A helical minibinder against ribosomal protein L11 methyltransferase

The binder covers a surface where helices meet a sheet in the 50S ribosomal protein L11 methyltransferase from Xanthomonadaceae. Leucine, alanine, valine and isoleucine side chains form its nonpolar middle, with polar residues, charges and glycine-rich loops around the edge.

The target, which may be one domain of the protein: ERLGGGDVLDFGCGSGILALAALKLGAVYAVGVDNDPQALLASRENALRNRVAERLEVYLPAEAPVRRYPVVVANILASTLVALAERLAGYVAPGGRLALSGILRGEEEEVLRCYAVWLDVLGCEEEDGWIRIDGVRRC

The 81-residue starting binder: SEIEEVSKKFKEVFKNWKETEISTSNLLDNIIEIIKLFYKFKKFLAKALGEDDDDEEFKIELDNKARDMLIKLLEKINENF

Computed backbone of the complex, before any changes:
Amino acid sequence: ERLGGGDVLDFGCGSGILALAALKLGAVYAVGVDNDPQALLASRENALRNRVAERLEVYLPAEAPVRRYPVVVANILASTLVALAERLAGYVAPGGRLALSGILRGEEEEVLRCYAVWLDVLGCEEEDGWIRIDGVRRC
Amino acid sequence: SEIEEVSKKFKEVFKNWKETEISTSNLLDNIIEIIKLFYKFKKFLAKALGEDDDDEEFKIELDNKARDMLIKLLEKINENF
């Protein structure tokens, strides 16, 4: 269960592109979380169009199940990543993976410092002024 | 066109995935490739629609438009797979 590569959490999922792509790339199940109810509706519709609706659940943050995932992705603003760091790290199973994106050049040091409490950072890469951070949740 | 280039690279992610061993590490790597393509597509759309705008409303609209278009490309991949 904990070691399966099957489940993905897409925090700040929007209309669902990352969650849906993950399902197409072999994830068994995906959960999307977004505080915009219209994003949740769009994600459900997009899941139907992509024939993966039975493998996707979406929630408002307050309604999201209390559980851990082997893979968590969050493509949201750096200020939000920092504000929610304990919560986001809490979704990652021990030994699981977290990818953070939506970080502008110059913002990455604060995000790294914040998440180093919970993660062994594996990468911090830049693409066109945008930063991605990924790591492994320490047990 | 640049849209066709993004579409080809998007399809390559899913093609290469089918040809590789499935694992949690490979899954995250491929999701990261999708994020890279998302940023490239946003840059292309900004250029096509009138870039160099610090308007936050425009950036949000651009982000939503890019997400919509990539999801539609994903639907097309379903039809071919």
């Amino acid at each position: 269960e904990r070691l399966g590569g099957g489940d993905v959490l897409d925090f700040g999922c929007g209309s669902g592109i990352l969650a849906l792509a993950a399902l197409k790339l072999g994830a068994v199940y995906a959960v999307g979380v977004d505080n915009d109810p219209q994003a949740l509706l769009a994600s459900r519709e997009n899941a139907l169009r992509n024939r993966v609706a039975e493998r996707l659940e979406v929630y408002l943050p307050a309604e999201a199940p209390v559980r851990r995932y082997p893979v968590v992705v969050a493509n949201i603003l750096a200020s939000t990543l920092v504000a929610l760091a304990e919560r986001l790290a809490g979704y990652v199973a021990p030994g699981g993976r977290l990818a953070l994106s939506g970080i502008l050049r110059g913002e990455e040091e604060e995000v790294l410092r914040c998440y180093a409490v919970w993660l062994d950072v594996l990468g911090c890469e830049e693409e066109d002024g945008w930063i991605r951070i990924d790591g492994v949740r320490r047990c | 066109s640049e849209i066709e280039e993004v579409s080809k690279k998007f399809k390559e992610v899913f093609k290469n995935w089918k040809e590789t061993e499935i694992s949690t590490s490979n899954l995250l790597d491929n999701i990261i490739e999708i994020i890279k393509l998302f940023y490239k597509f946003k840059k292309f759309l900004a250029k096509a629609l009138g870039e160099d705008d610090d308007d936050e409303e425009f950036k949000i609209e651009l982000d939503n438009k890019a997400r919509d278009m990539l999801i539609k490309l994903l639907e097309k991949i379903n039809e071919n797979f």

The binder's second helix lays Leu27, Leu28, Ile31 and Ile35 across the middle of this surface, with Tyr39 and Lys43 reaching the rim. Its first helix covers target Leu25 with Phe14 and Trp17, and its third runs from target Ile17 to Asn50.

All structures here are computed, and every effect on binding is a judgment of a modelled interface, not a measurement. Each mutant is built on and compared with the reference, the best design up to that point.

Checked in silico, I31F looks like a downgrade for binding. Binder Ile31 rests against target Ala22 and Val73, whereas the phenylalanine mutant cannot be placed on the target with confidence. The ring is nonpolar but probably too broad and rigid for this space. Ile31 stays.

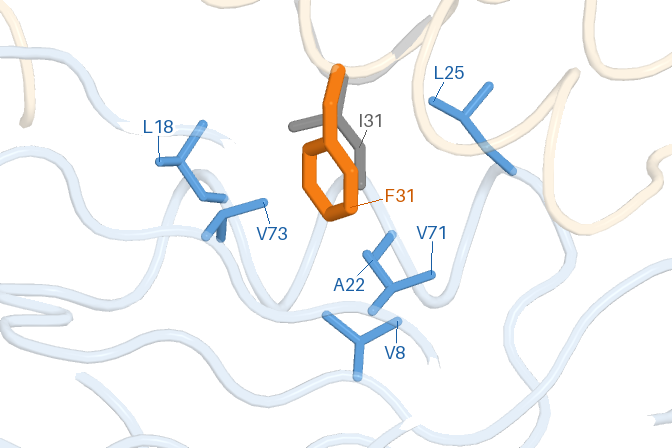
I31F beside target Leu18, Ala22, Leu25 and Val73, with the old side chain gray, the new one orange and the target's residues blue. These views use one predicted model apiece and draw its polar contacts as dashes; the description keeps to bonds found in a majority of the models.

Next to the reference, the I71M+E75K mutant is predicted to bind about equally well. In the third helix, Met71 keeps the isoleucine's contacts with target Ser15, Ile17 and Asn46 and adds Gly16 and Leu20. Lys75 gives up the glutamate's contact with target Arg49 and a backbone hydrogen bond to Asn50. Gain and loss may cancel, or both may be small. Neither mutation is kept.

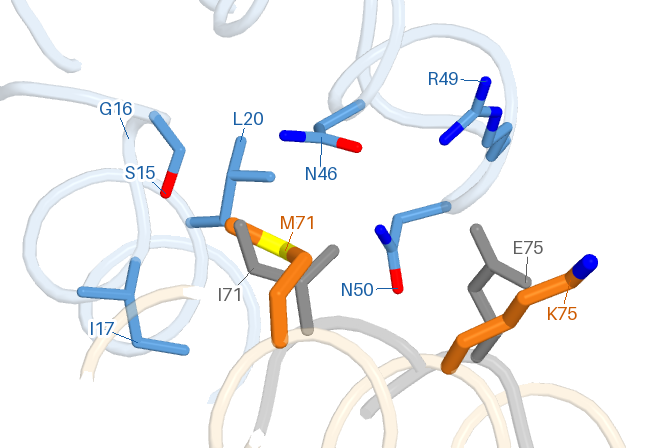
I71M+E75K with target Ser15, Ile17, Leu20, Asn46, Arg49 and Asn50.

The R67E mutant's modelled grip on the target is far tighter than before. Binder Arg67 only grazes the region around target Gly14 and Ser15, while Glu67 hydrogen-bonds to Ser15 and lies against Ile17. A shorter side chain that accepts hydrogen bonds seems to suit this loop better than a long, positive donor. This mutant becomes the reference.

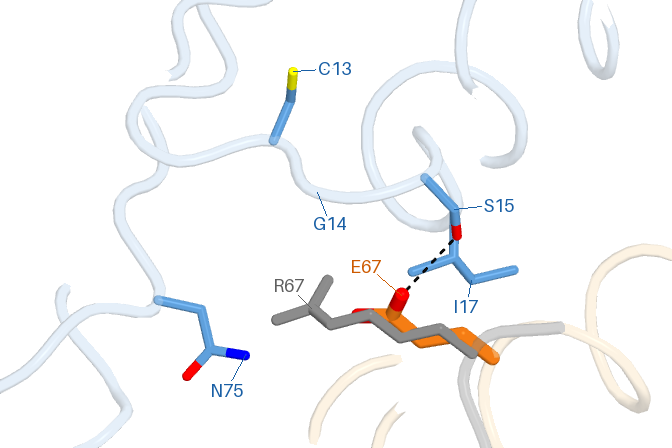
R67E with target Cys13, Gly14, Ser15, Ile17 and Asn75.

Where D53E is made, predicted affinity is essentially preserved. Position 53 lies in a binder loop, and neither acid makes lasting contact with the target, so an extra methylene has little to act on. The reference stands.

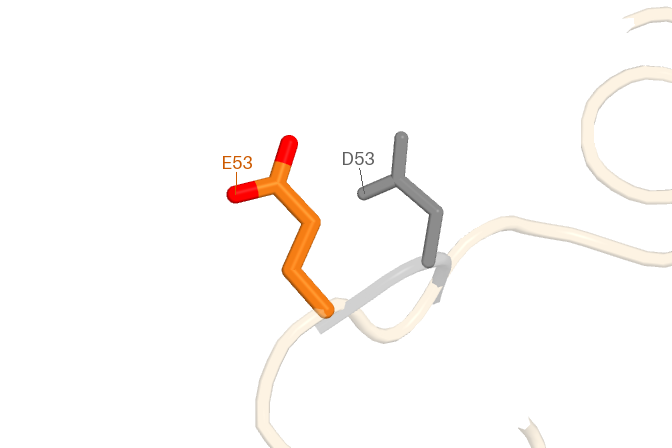
D53E, with no target residue near enough to be drawn.

If S23T+I31R is engineered into the binder, the target is expected to find it a far looser partner. No reliable placement emerges. Binder Ser23 is a loop residue with no steady target contact, but Ile31 faces target Ala22, where an arginine would bring charge into nonpolar surroundings. That is the likelier cause, though the pair does not isolate it. Both mutations are dropped.

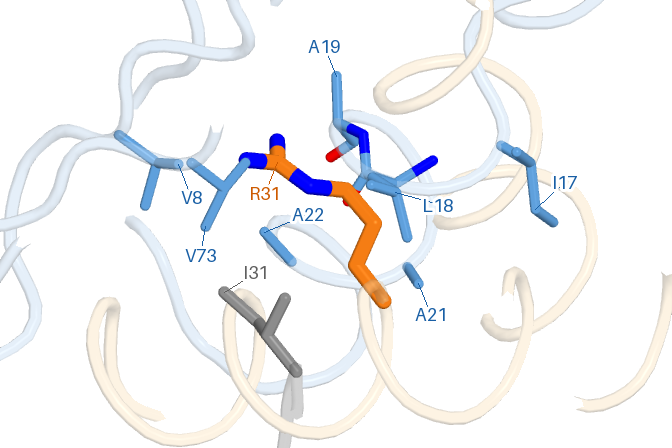
I31R, with the mutant laid onto the earlier design's pose, among target Val8, Leu18, Ala21, Ala22 and Val73.

Checked in silico, I31L looks like an upgrade for binding. In the reference, binder Ile31 touches target Ala22; Leu31 also reaches Ala21 and Val73. Leucine is the same size but branches farther from the backbone, which apparently fills the space without the bulk of phenylalanine or the charge of arginine. Leu31 joins Glu67 in the reference.

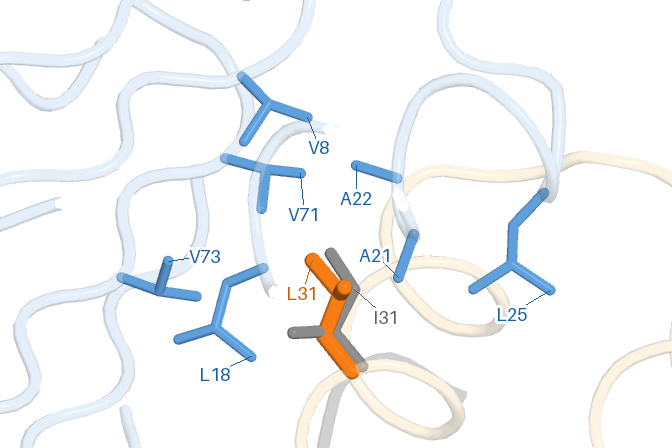
I31L with target Leu18, Ala21, Ala22, Leu25 and Val73.

Next to the reference, the I35L+N78I mutant is predicted to bind far worse. Leu35 retains target Leu18 and Ser101 but loses the isoleucine's contact with Arg132, and binder Leu31 leaves target Val73. Ile78 lies against target Lys24, which Asn78 only brushes. The same isoleucine-to-leucine swap may fit less well one turn along the helix, although either mutation could be responsible. Neither is kept.

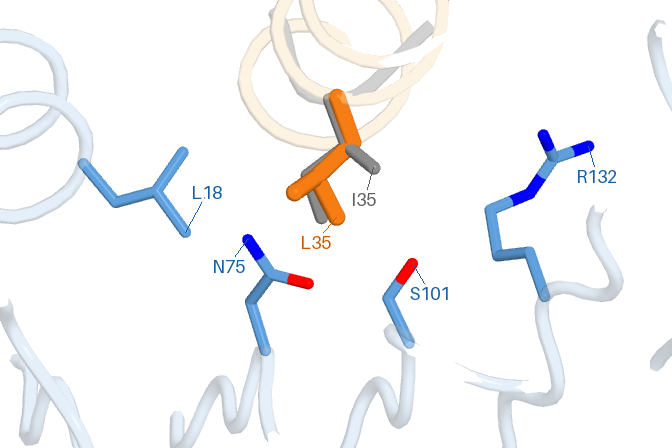
I35L with target Leu18, Asn75, Ser101 and Arg132.

The V13I+E67I mutant's computed grip is far looser than before, and its position on the target is uncertain. Binder Val13 scarcely reaches target Leu25, while Glu67 hydrogen-bonds to Ser15, which an isoleucine side chain cannot do. Losing that bond is a plausible cause, but V13I may contribute. The reference stands.

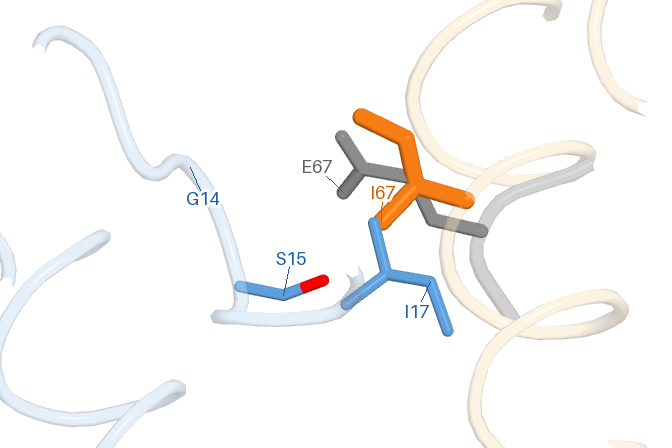
E67I, with the mutant laid onto the earlier design's pose, near target Gly14, Ser15 and Ile17.

Where K36P is made, predicted affinity slips sharply. Binder Lys36 sits beside the like charge of target Arg132; proline removes that pairing and touches both Glu127 and Arg132. However, proline lacks the backbone NH that a helix needs, and binder Ile34 and Ile35 lose contact with target Leu18 and Arg132, respectively. Strain in the helix probably outweighs any electrostatic relief, and Lys36 stays.

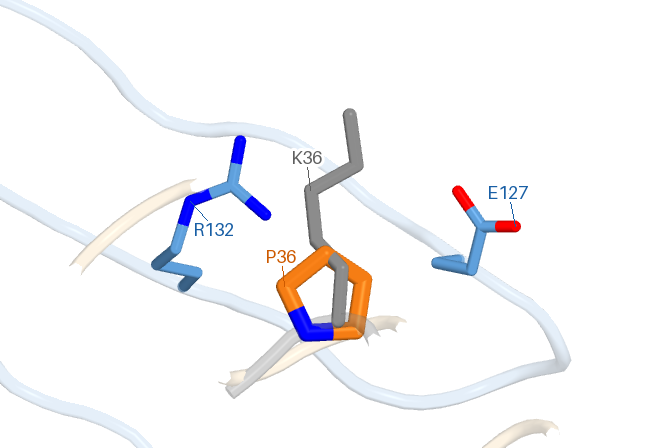
K36P with target Glu127 and Arg132.

If L27Y+F81L is engineered in, the target is expected to find the binder a much looser partner. The complex has no dependable arrangement. Binder Leu27 nestles among target Val8, Ala22, Leu25 and Val71, whereas the terminal Phe81 only skims Lys24. Crowding by the tyrosine ring is the more natural suspect, though unproven. Both mutations are dropped.

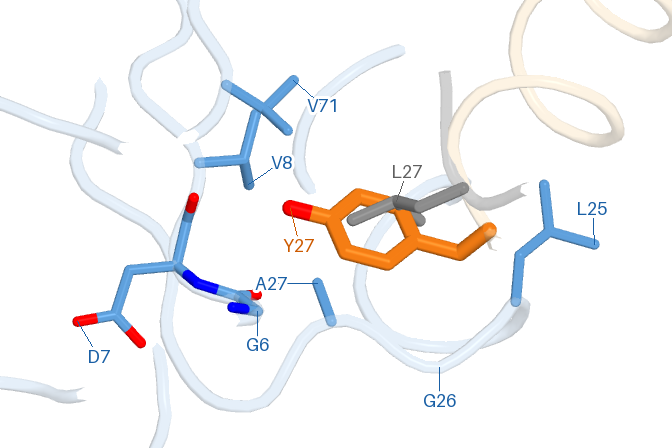
L27Y with target Val8, Leu25, Gly26, Ala27 and Val71.

Checked in silico, T24Y+N78L looks like a major downgrade for binding. Tyr24 adds target Pro70 to the threonine's contact with Val71, and Leu78 leans on target Lys24 more than the asparagine does. Elsewhere, binder Leu31 loses target Val73, and binder Leu74 loses Leu20 and its backbone hydrogen bond to Lys24. Larger residues at the edges may unseat the middle. Neither is kept.

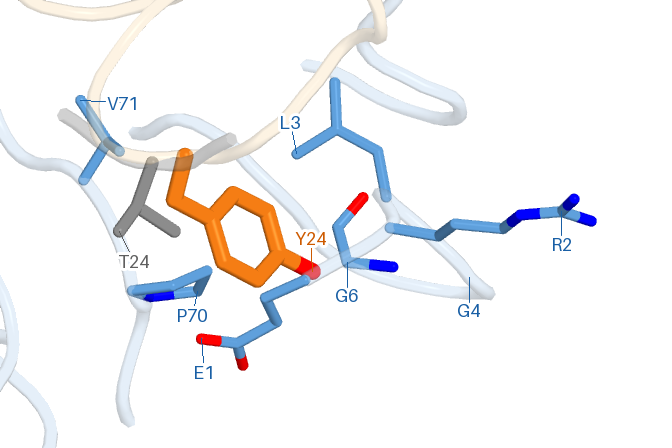
T24Y with target Leu3, Gly4, Gly6, Pro70 and Val71.

Next to the reference, the F14V+K36L mutant is predicted to bind much worse. Binder Phe14 covers target Ala21, Lys24 and Leu25, but the shorter valine makes no lasting contact. Leu36 trades the lysine's contact with target Arg132 for Glu127, whose charge it cannot complement. The lost aromatic cover is a likely cost, though the two effects cannot be separated. The reference stands.

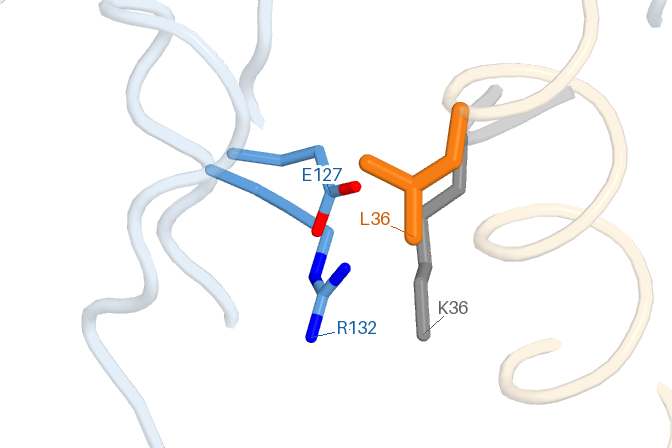
K36L with target Glu127 and Arg132.

The Y39I+L70D mutant's modelled grip is far looser than before, with no trustworthy placement. Binder Tyr39 lies against target Trp130 and hydrogen-bonds to Asn75 and the backbone of Gly102, a dual role that isoleucine cannot fill. Asp70 puts a charge where binder Leu70 covers target Ile17. Either could explain the result, and both are dropped.

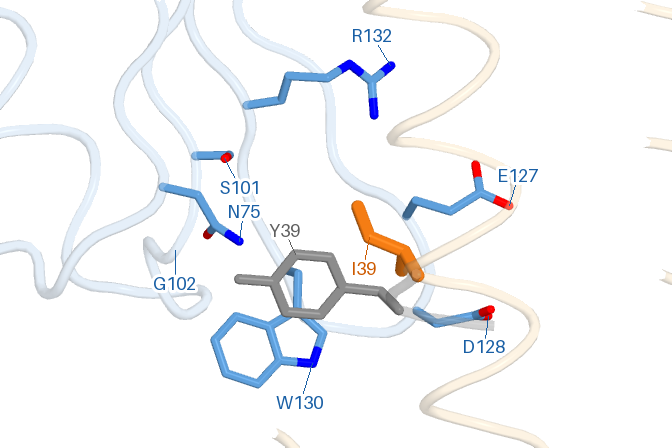
Y39I with target Asn75, Ser101, Gly102, Trp130 and Arg132.

Where I35D+E67H is made, computed affinity falls steeply. Asp35 forms a salt bridge with target Arg132 but abandons the isoleucine's contacts with Leu18 and Ser101. His67, like the glutamate, hydrogen-bonds to target Ser15. This points toward the lost nonpolar packing at 35, although the histidine's different shape and charge may matter too. Neither is kept.

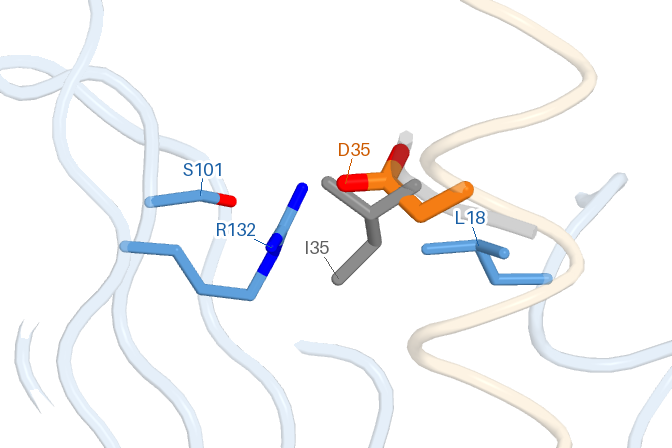
I35D with target Leu18, Ser101 and Arg132.

If I35M is engineered in, the target is expected to find the binder a looser partner. Met35 keeps target Leu18 but loses Ser101 and Arg132, and binder Leu31 again parts from target Val73. Since this mutation comes alone, it suggests that nonpolar character is not enough and that isoleucine's compact, branched shape matters. Ile35 stays.

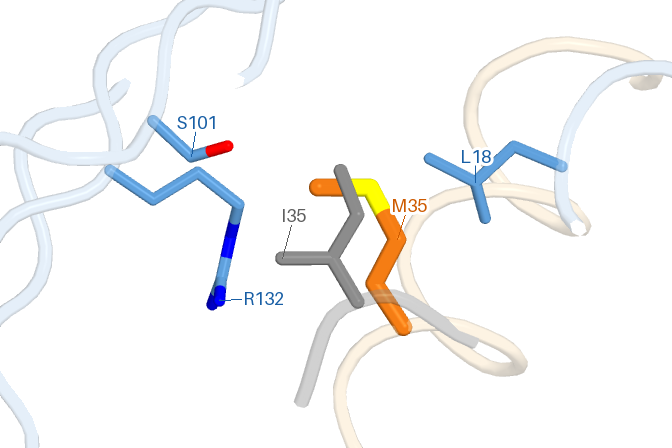
I35M with target Leu18, Ser101 and Arg132.

Checked in silico, I22Y+K36R looks like an upgrade for binding. In a binder loop, Ile22 hardly reaches target Gly26, while Tyr22 spreads over Gly4, Gly5 and Gly26, whose exposed backbone can suit a flat ring. Arg36 remains beside target Arg132 but adds a salt bridge to Glu127, and binder Lys40 gains one to Asp128. The credit cannot be divided between the mutations, and both enter the reference.

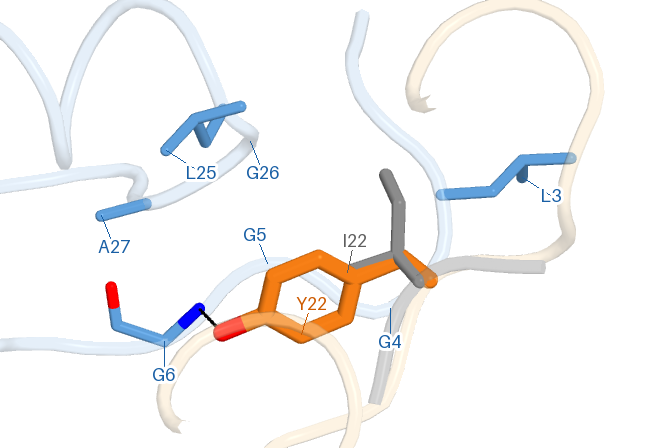
I22Y with target Gly4, Gly5, Gly6, Leu25 and Gly26.

Next to this new reference, the I35M mutant is again predicted to bind worse. Here Met35 keeps target Leu18 and Arg132 and gains Val73, but still loses Ser101. Binder Leu31 comes away from target Val73, and binder Arg36 loses its salt bridge to Glu127. The longer side chain seems to gain contact at its neighbours' expense, and Ile35 stays.

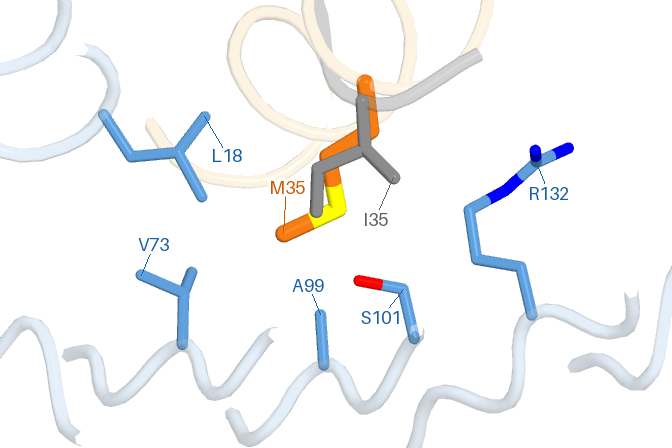
I35M with target Leu18, Val73, Ala99, Ser101 and Arg132.

The N78T mutant's computed grip is about as tight as before. Both residues touch target Lys24, and the threonine hydrogen-bonds to it in place of the asparagine's bond to the backbone of Asn50. One polar contact at the rim appears to substitute for another. The reference keeps Asn78.

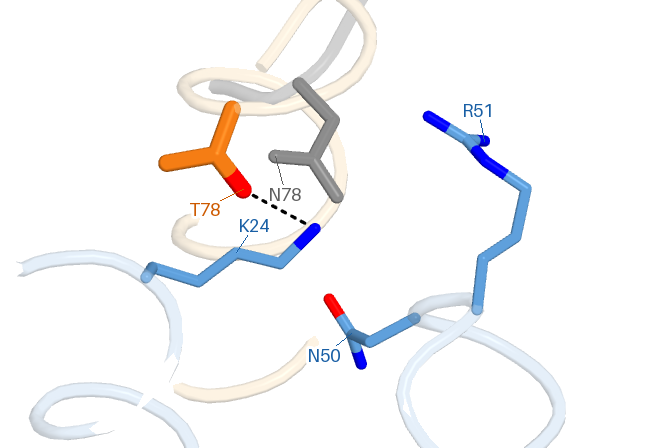
N78T with target Lys24, Asn50 and Arg51.

Where L27G is made, predicted affinity drops sharply, and the binder can no longer be positioned with confidence. Glycine removes the side chain that meets target Ala22, Leu25 and Val71, probably leaving a cavity and loosening the helix as well. Leu27 stays.

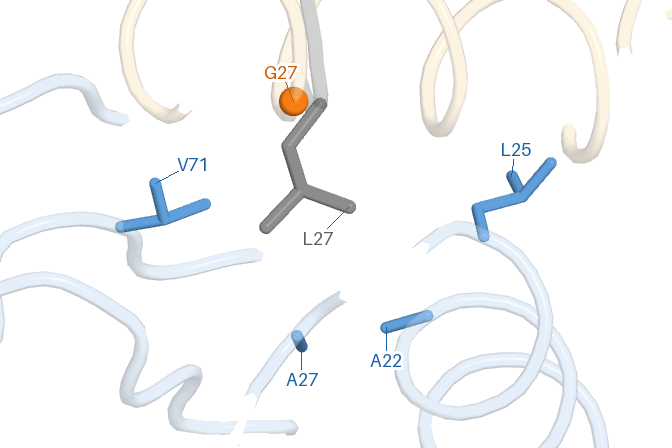
L27G with target Ala22, Leu25, Ala27 and Val71.

The best design carries I22Y+I31L+K36R+R67E. It has a confidently modelled interface and is predicted to bind far better than the starting binder.

Its sequence: SEIEEVSKKFKEVFKNWKETEYSTSNLLDNLIEIIRLFYKFKKFLAKALGEDDDDEEFKIELDNKAEDMLIKLLEKINENF

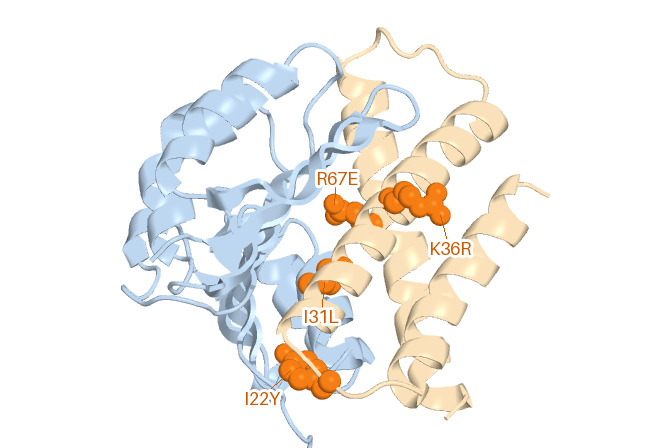
The final complex, with the target pale blue, the binder pale orange and the side chains that differ from the start as orange spheres.

Against this target, the predictions favor closely fitted aliphatic side chains along the binder's second helix: leucine at 27 by target Leu25 and Val71, leucine at 31 over Ala21, Ala22 and Val73, and isoleucine at 35 against Leu18 and Ser101. Many of the mutants predicted to bind worse lose the contact between binder Leu31 and target Val73, so it is worth watching even when a mutation lies elsewhere.

Around this core, the predictions favor glutamate at binder position 67, hydrogen-bonded to target Ser15. They also favor the pairing of Tyr22 over the target's glycines with Arg36 beside target Glu127. Binder Phe14, Tyr39 and Leu70 appear worth retaining, though each is replaced only in a double mutant. The binder tolerates a conservative change at 53 and a small polar residue at 78.

The predictions argue against phenylalanine at 31, methionine at 35, glycine at 27 and proline at 36. With less certainty, they also discourage charge in the nonpolar core, tyrosine at 27 and bulky nonpolar residues at 78. Above all, they favor new contacts that leave the central packing in place.